The target is a TlpA family protein disulfide reductase from Chloroflexota, or possibly one domain of it. Its sequence is: MDRKGWGRWILIVAVALLGGLWIEMSRAQSGTPMIGRGARVDFLAPDFTLNNLDGDPVSLSDYQGQVVILNFWATWCPPCREEMPTLEEVYRDRVRDGLVVLGVNQMEPADRVREFLESLNLTFPVVLDTRGEVARLYRVRAYPTTYFIDRGGVIRDMVIGGPMSEALLRSKVEALLEE

The starting design is a 75-residue minibinder: MKAYLPAEDDDGDRVYIEVSYDEENEKGKELIEELADEFEEFYRKSKRDGLDEDELEEIKKEFRKKYEERLKKAQ

Predicted structure:
Amino acid sequence: MDRKGWGRWILIVAVALLGGLWIEMSRAQSGTPMIGRGARVDFLAPDFTLNNLDGDPVSLSDYQGQVVILNFWATWCPPCREEMPTLEEVYRDRVRDGLVVLGVNQMEPADRVREFLESLNLTFPVVLDTRGEVARLYRVRAYPTTYFIDRGGVIRDMVIGGPMSEALLRSKVEALLEE
Amino acid sequence: MKAYLPAEDDDGDRVYIEVSYDEENEKGKELIEELADEFEEFYRKSKRDGLDEDELEEIKKEFRKKYEERLKKAQ
Repeated sequence: MDRKGWGRWILIVAVALLGGLWIEMSRAQSGTPMIGRGARVDFLAPDFTLNNLDGDPVSLSDYQGQVVILNFWATWCPPCREEMPTLEEVYRDRVRDGLVVLGVNQMEPADRVREFLESLNLTFPVVLDTRGEVARLYRVRAYPTTYFIDRGGVIRDMVIGGPMSEALLRSKVEALLEE
Repeated sequence: MKAYLPAEDDDGDRVYIEVSYDEENEKGKELIEELADEFEEFYRKSKRDGLDEDELEEIKKEFRKKYEERLKKAQ
């Protein structure tokens, strides 16, 4: 490893350690017995509002009372594309039972996204995170990333990467719908 | 499973690395966040320093190996 690579690695590690320490110190001050809000399992999912493909505002809180599969994706992401037909199938099978799939598209224009969804015959709702703000709010650093949110708005599970198998997806959804 | 970790430079140019991992490995999930942050910061600095495509591909290989090594050590 050359001299330039060593210095850059040391800086990268130092920055990561300082960020982790700061987060841990902030959490240590929490004393409430309430369920916290944040992009973590067993926390209330952070609310947000993004435009759908028609330009209408859609908020996560609009789906209160339903089980939400919150899926962060992009058209350039092969494992995202590979799992989307399975997401669609489960959505169609369980929408009448109170399931919704909400796709959050990473920073792509509406025309590109609409064409892509039509090419795969996908009908679940999609919102456009045009500036990446919701991905940052949810600390999404890899694609796909999927959050499973119960009817009370609490994140019960999280899957990083894909493609999710049908069995995995249905197992997680069934557990939440039975509440 | 596969995960795509994007990085974006100051000009909006985007690259990504692909990592494979076992879904049942919780430490692997934690390492993904650390690696993604490290890769993006390094990519931004390298682009400002005039990184070419051959150097970028080598860096991508190094970060994939780094993930695998950290995952092995965490097991």

The site on the target includes a loop bearing W76, P78 and P79, a second loop running through R141, A142 and Y143, and a largely nonpolar stretch from M158 to M164. The binder's first strand makes backbone hydrogen bonds to target Y143 and G162, while its first helix covers target I160 and offers two acidic side chains to target R141. All structures and binding outcomes here are computed, not measured. Each variant is compared with the template, the best design so far, and its replacements are carried forward only if it becomes the new template.

Given M1N+Y4R+E23K+D37L, the model expects greatly diminished binding. In the template, M1 lies against target V159, G161, G162 and M164, Y4 covers target W76, P78 and P79, and D37 pairs with target R141. The variant cannot be placed reliably. Disturbing three contact points at once may be responsible, but their effects cannot be separated.

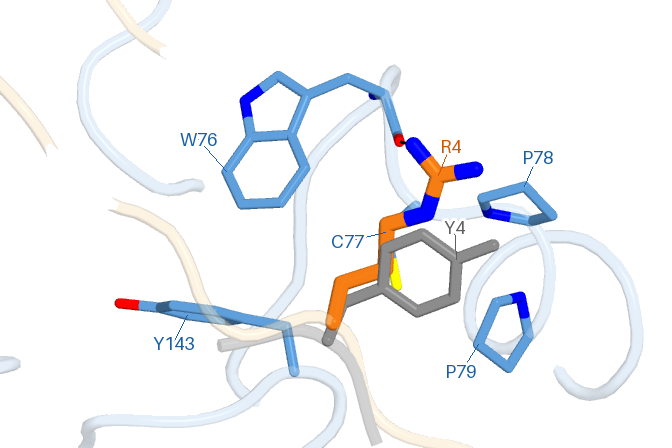
Y4R beside target W76, P78, P79 and Y143, with the old side chain gray, the new one orange and target residues blue. Dashes in these pictures mark polar contacts in a single prediction; a bond that most other predictions lack is treated as absent in the text.

Y4I+L5R+K29F+D37A is predicted to make a much worse binder. Again no dependable complex emerges. The binder gives up the ring of Y4, the leucine against target A142, the lysine against target I160 and a salt bridge to target R141, any of which could matter.

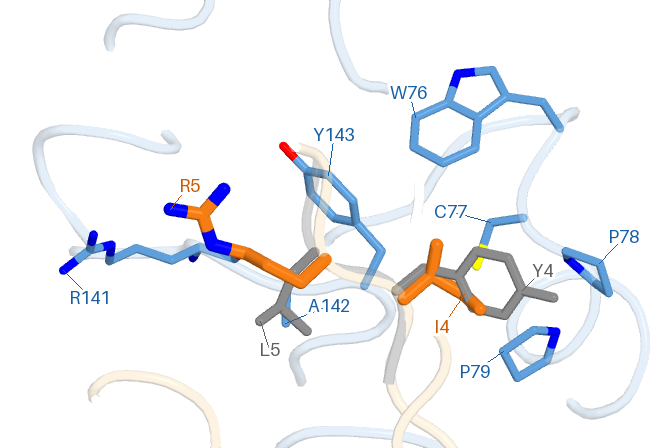
Y4I+L5R with target W76, P78, A142 and Y143.

In the presence of M1D+S46Q, predicted binding appears sharply diminished. Binder S46 has no lasting contact, so suspicion falls on position 1, where a carboxylate would plausibly suit the nonpolar surface around target V159 and M164 poorly. The variant's position is too uncertain to confirm this.

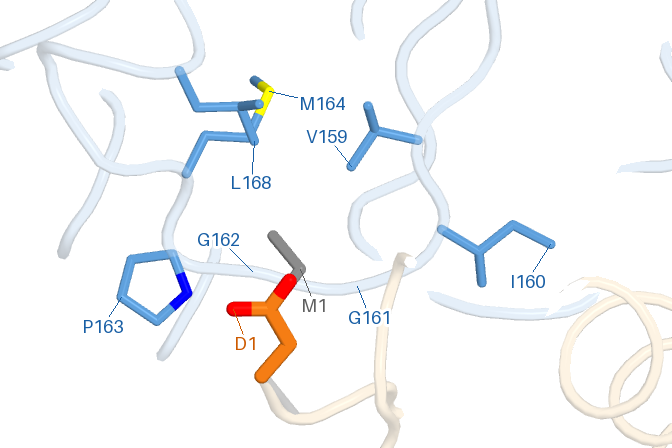
M1D with target V159, G161, G162 and M164.

From what the model says, M1F+Y4R+E33Q+K66R likely has little effect on binding. F1 keeps the methionine's contacts and adds target P163. R4 retains the backbone bond to target Y143, lies along target W76, C77 and P78, and hydrogen bonds to that tryptophan's backbone. Q33 bonds to the backbone of target R139, while R66 stays clear. Arginine is thus tolerable at binder position 4, at least in this company.

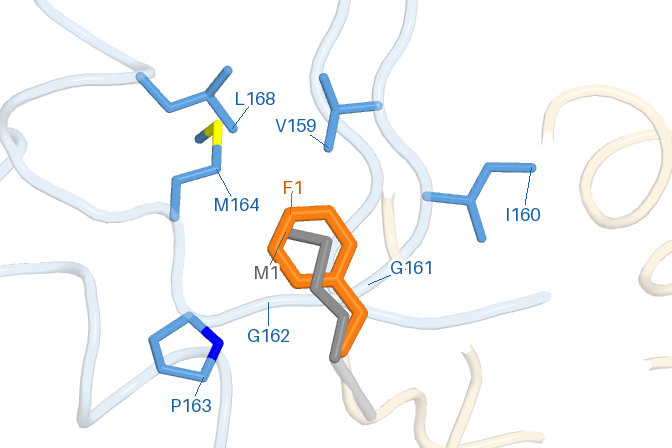
M1F with target V159, G162, P163 and M164.

Carrying R14L+E23K, the binder is predicted to bind better than the template, and takes its place. Binder R14 only grazes target W76 and Q106, and neither new side chain makes a steady contact. Elsewhere, binder E24 and E33 settle against target V159 and R141 respectively, while Y4 leaves target W76. These shifts do not clearly explain the gain.

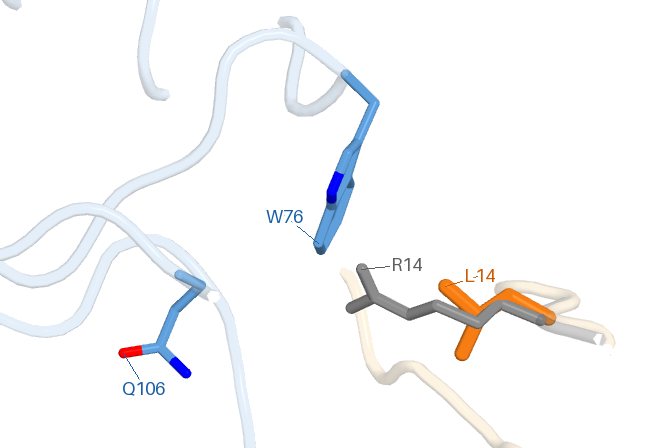
R14L with target W76 and Q106.

The computed affinity of the P6V+Y16P variant comes out ahead, and it becomes the template. V6 keeps the proline's contacts with target W76 and Y143 and adds packing and backbone hydrogen bonding to target R141. Valine has the backbone NH that proline lacks, a likely advantage in a pairing strand, though the two replacements are not tested apart. P16 still meets target W76, and binder L14 now reaches target M107.

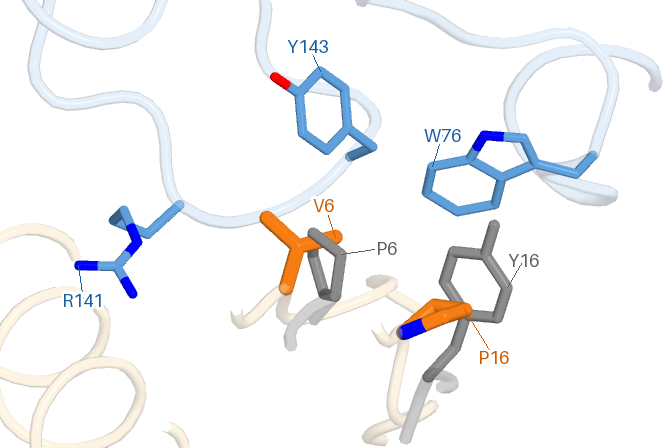
P6V+Y16P with target W76, R141 and Y143.

Given E8Q+K23R+K29F+A36R, much weaker binding is expected. Binder R23 and R36 sit near target K172 and R141 respectively, which suggests charge repulsion. F29 still touches target M158 and I160 but cannot make the lysine's hydrogen bonds to target Y138, R139 and Y147. Binder V6 also loses part of its hold on target R141, and Q8 makes only glancing contact.

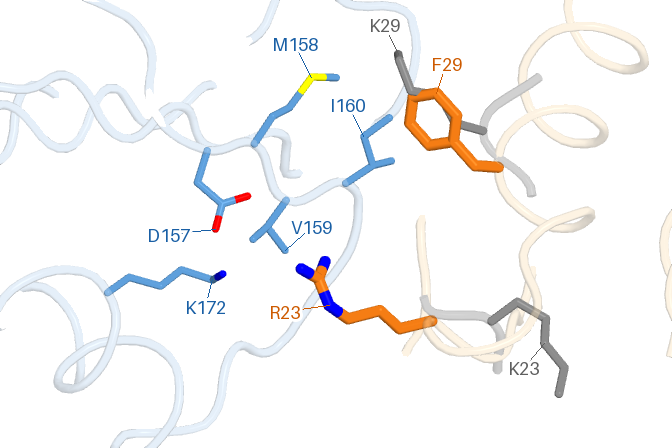
K29F+K23R with target M158, I160 and K172, the old binder overlaid on the new pose.

E26D+I32V is, by prediction, probably a neutral change. Both side chains shorten: position 26 lets go of target R40, and position 32 leaves target I160 while staying on target R141. Neither lost contact seems essential, and the template stands.

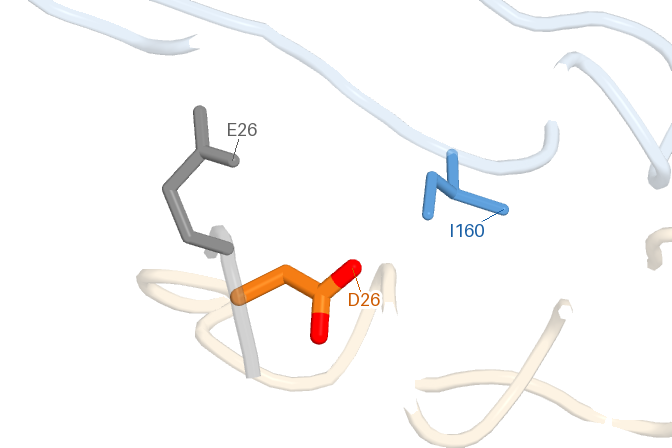
E26D with target I160, the old binder overlaid on the new pose.

With Y21E+E26Q present, modelled binding appears greatly diminished. Binder Y21 rests on target I160, whereas E21 finds no partner, and Q26 moves from target R40 to M158. The binder's contacts with target M107 through L14 and target W76 through P16 also lapse. Trading a ring for a charge beside a hydrophobic patch is a plausible cause.

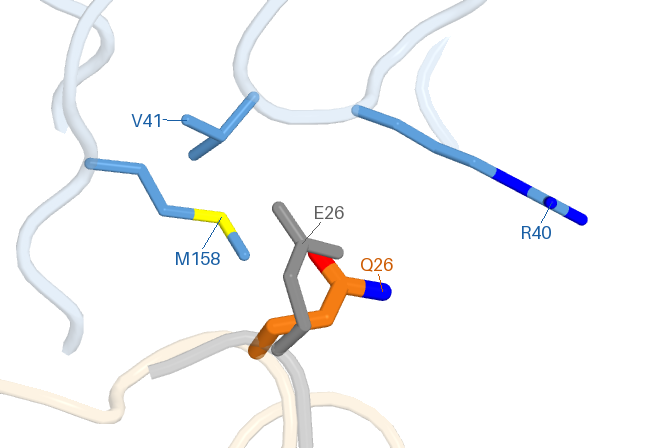
E26Q with target R40, V41 and M158.

According to the model, K2R+V6P+L35F+L56I likely weakens binding severely. No reliable complex is obtained. Proline cannot donate a backbone hydrogen bond, so the pairing of binder position 6 with target R141 probably suffers. Earlier templates do dock with P6, however, so the other replacements may contribute, even though binder L35 and L56 lie off the interface.

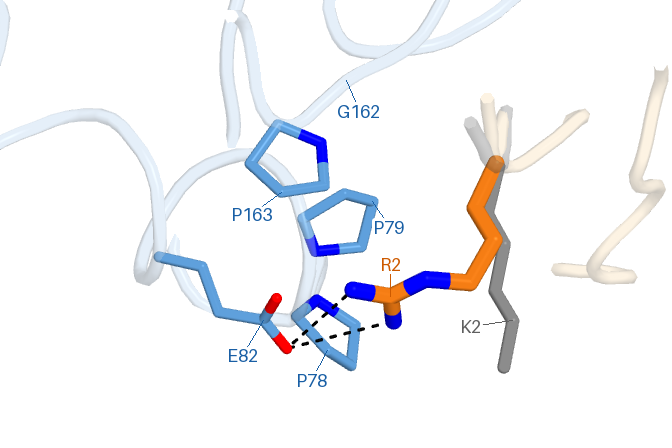
K2R with target P78, P79, E82 and G162.

Carrying K2Q+E40H, the binder is predicted to bind far worse than the template. K2 bonds to target G162 through its backbone, which glutamine could also do, while E40 makes a salt bridge to target R141, which histidine cannot. The lost charge pair may matter in this setting, but the variant has no trustworthy placement to show it.

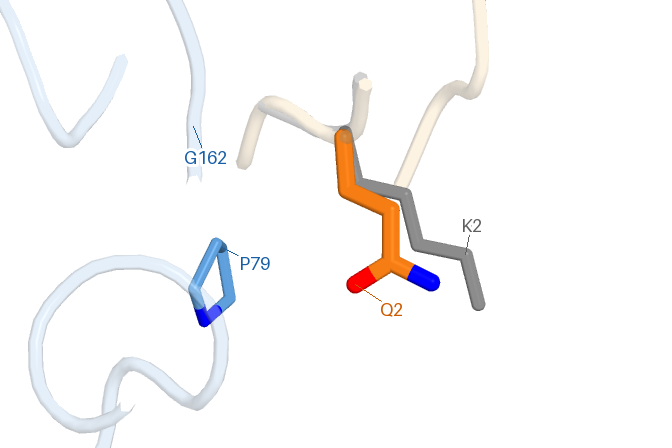
K2Q with target P79 and G162.

The predicted affinity of the A3W+L14E variant comes out far behind. W3 presses against target A142, I160 and G161, which alanine only brushes, and binder Y21 loses target I160. E14 gives up target Q106, stays on target M107 and hydrogen bonds to target Y143. Crowding by the indole, or the cost of stripping water from the carboxylate, may outweigh the added contacts.

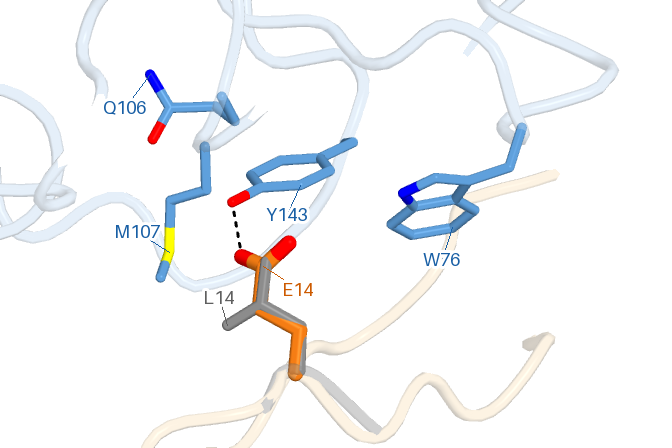
L14E with target W76, Q106, M107 and Y143.

Given K2N+A7G+D11N+E40H, the model expects a steep loss of binding. The bound arrangement is uncertain. Binder positions 2 and 40 again change together, removing a salt bridge to target R141, and glycine may loosen the first strand. Binder D11 has no steady contact to lose.

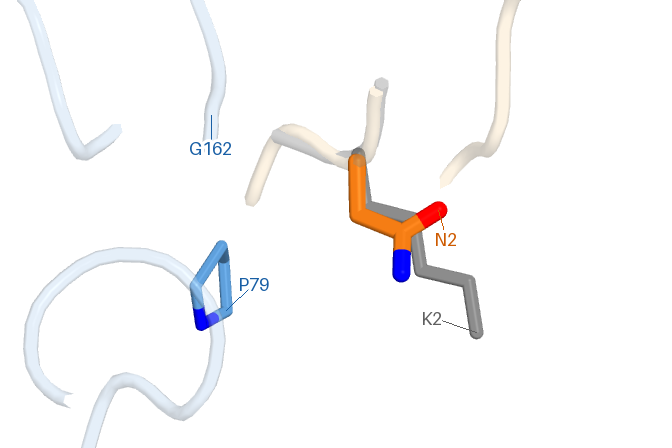
K2N with target P79 and G162.

Y21F+K29R+E33R+E40H is predicted to give a better binder, and becomes the template. R29 bonds to the backbone of target M158, R33 takes over the hydrogen bond to target Y147, and both lie across target M158 and I160. H40 replaces the salt bridge to target R141 with a hydrogen bond and packing, F21 only skims target I160, and binder E8 gains a salt bridge to target R136. Together these apparently outweigh placing R33 near target R139, the glutamate's former salt bridge partner. Histidine at binder position 40 is therefore acceptable in some settings.

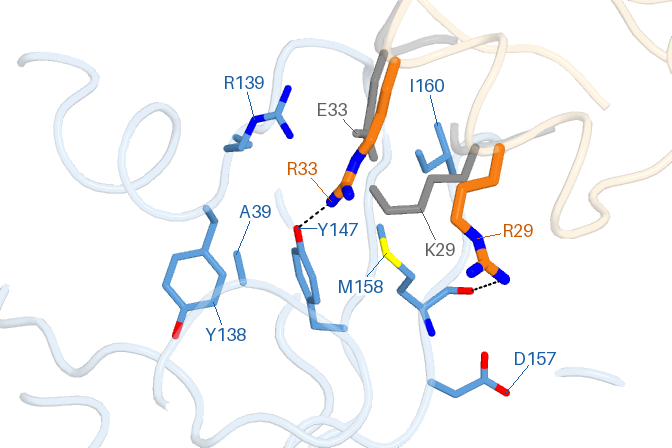
K29R+E33R with target R139, Y147, M158 and I160, the old binder overlaid on the new pose.

In the presence of A3V+E18P, computed binding appears essentially unaffected. V3 fits against target A142, Y143 and G161, while position 18 remains off the interface. Binder R29 gains a salt bridge to target D157, yet the extra contacts bring no evident benefit, and the template is retained.

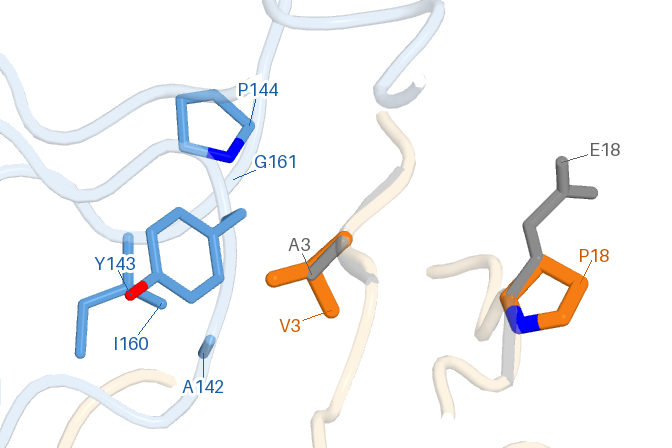
A3V+E18P with target A142, Y143 and G161.

From what the model says, A3G+E24D+R29K+D37S likely diminishes binding greatly. D24 and K29 keep their predecessors' contacts, but S37 loses the salt bridge to target R141, and binder H40 disengages from that arginine too. This is the most visible explanation, although a more flexible strand at G3 could add to it.

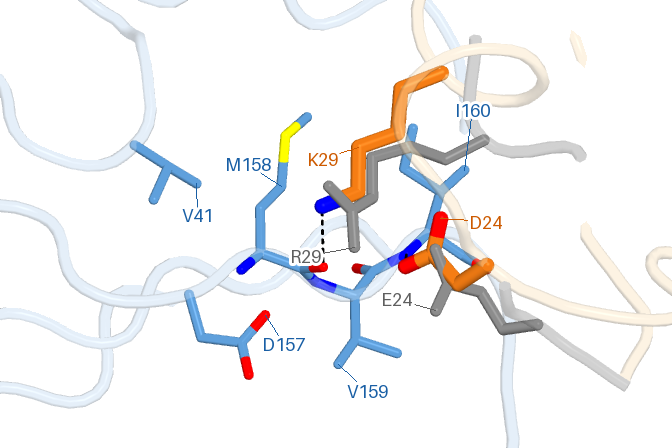
R29K+E24D with target D157, M158, V159 and I160.

Carrying K2Q+A3V, the binder is predicted to bind like the template, which stays. Q2 preserves the contact with target P79 and the backbone bond to target G162, and V3 meets target A142 and G161. Q2 and H40 coexist here without evident penalty, so their earlier poor showing seems to depend on the surrounding binder sequence.

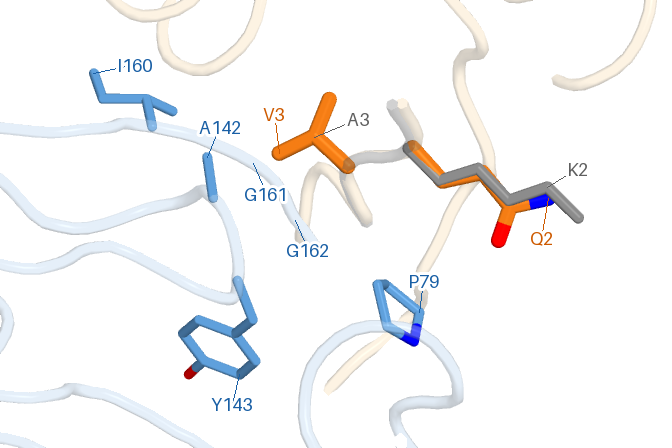
K2Q+A3V with target P79, A142, G161 and G162.

The best design overall carries P6V+R14L+Y16P+Y21F+E23K+K29R+E33R+E40H. Its interface is modelled with confidence, and its predicted binding is far better than that of the starting design. Its sequence is: MKAYLVAEDDDGDLVPIEVSFDKENEKGRELIRELADEFHEFYRKSKRDGLDEDELEEIKKEFRKKYEERLKKAQ

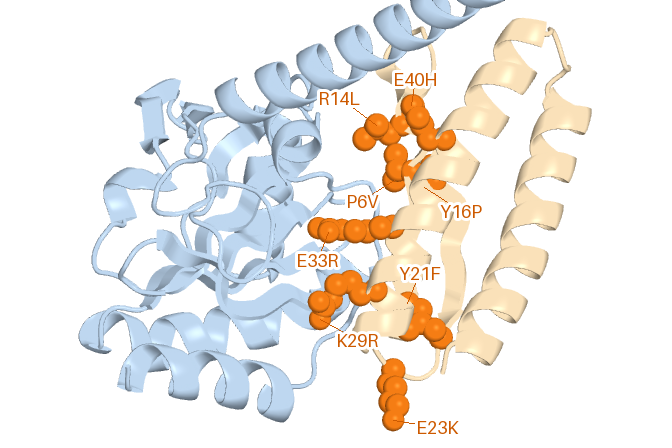
The final complex, with the target pale blue, the binder pale orange and side chains that differ from the start as orange spheres.

The predictions favor a binder whose first strand bonds through the backbone at positions 2, 4 and 6 to target G162, Y143 and R141. Along that strand they favor a hydrophobic methionine or phenylalanine at position 1, a modest alanine or valine at 3, a tyrosine or possibly arginine at 4 to cover the target's W76 loop, and valine at 6. Binder L14 and P16 extend the nonpolar cover to target M107 and W76. On the helix, long side chains able to hydrogen bond suit positions 29 and 33, over target Y147, M158 and I160, while target R141 is best met by a small residue at 36, aspartate at 37, and glutamate or, in the right setting, histidine at 40.

The features to avoid are inferred from variants with several replacements each: a short polar residue at binder position 1, tryptophan or glycine at 3, acids at 14 or 21, phenylalanine at 29, arginine at 36 and loss of the acid at 37. Additional contacts alone do not ensure better predicted binding.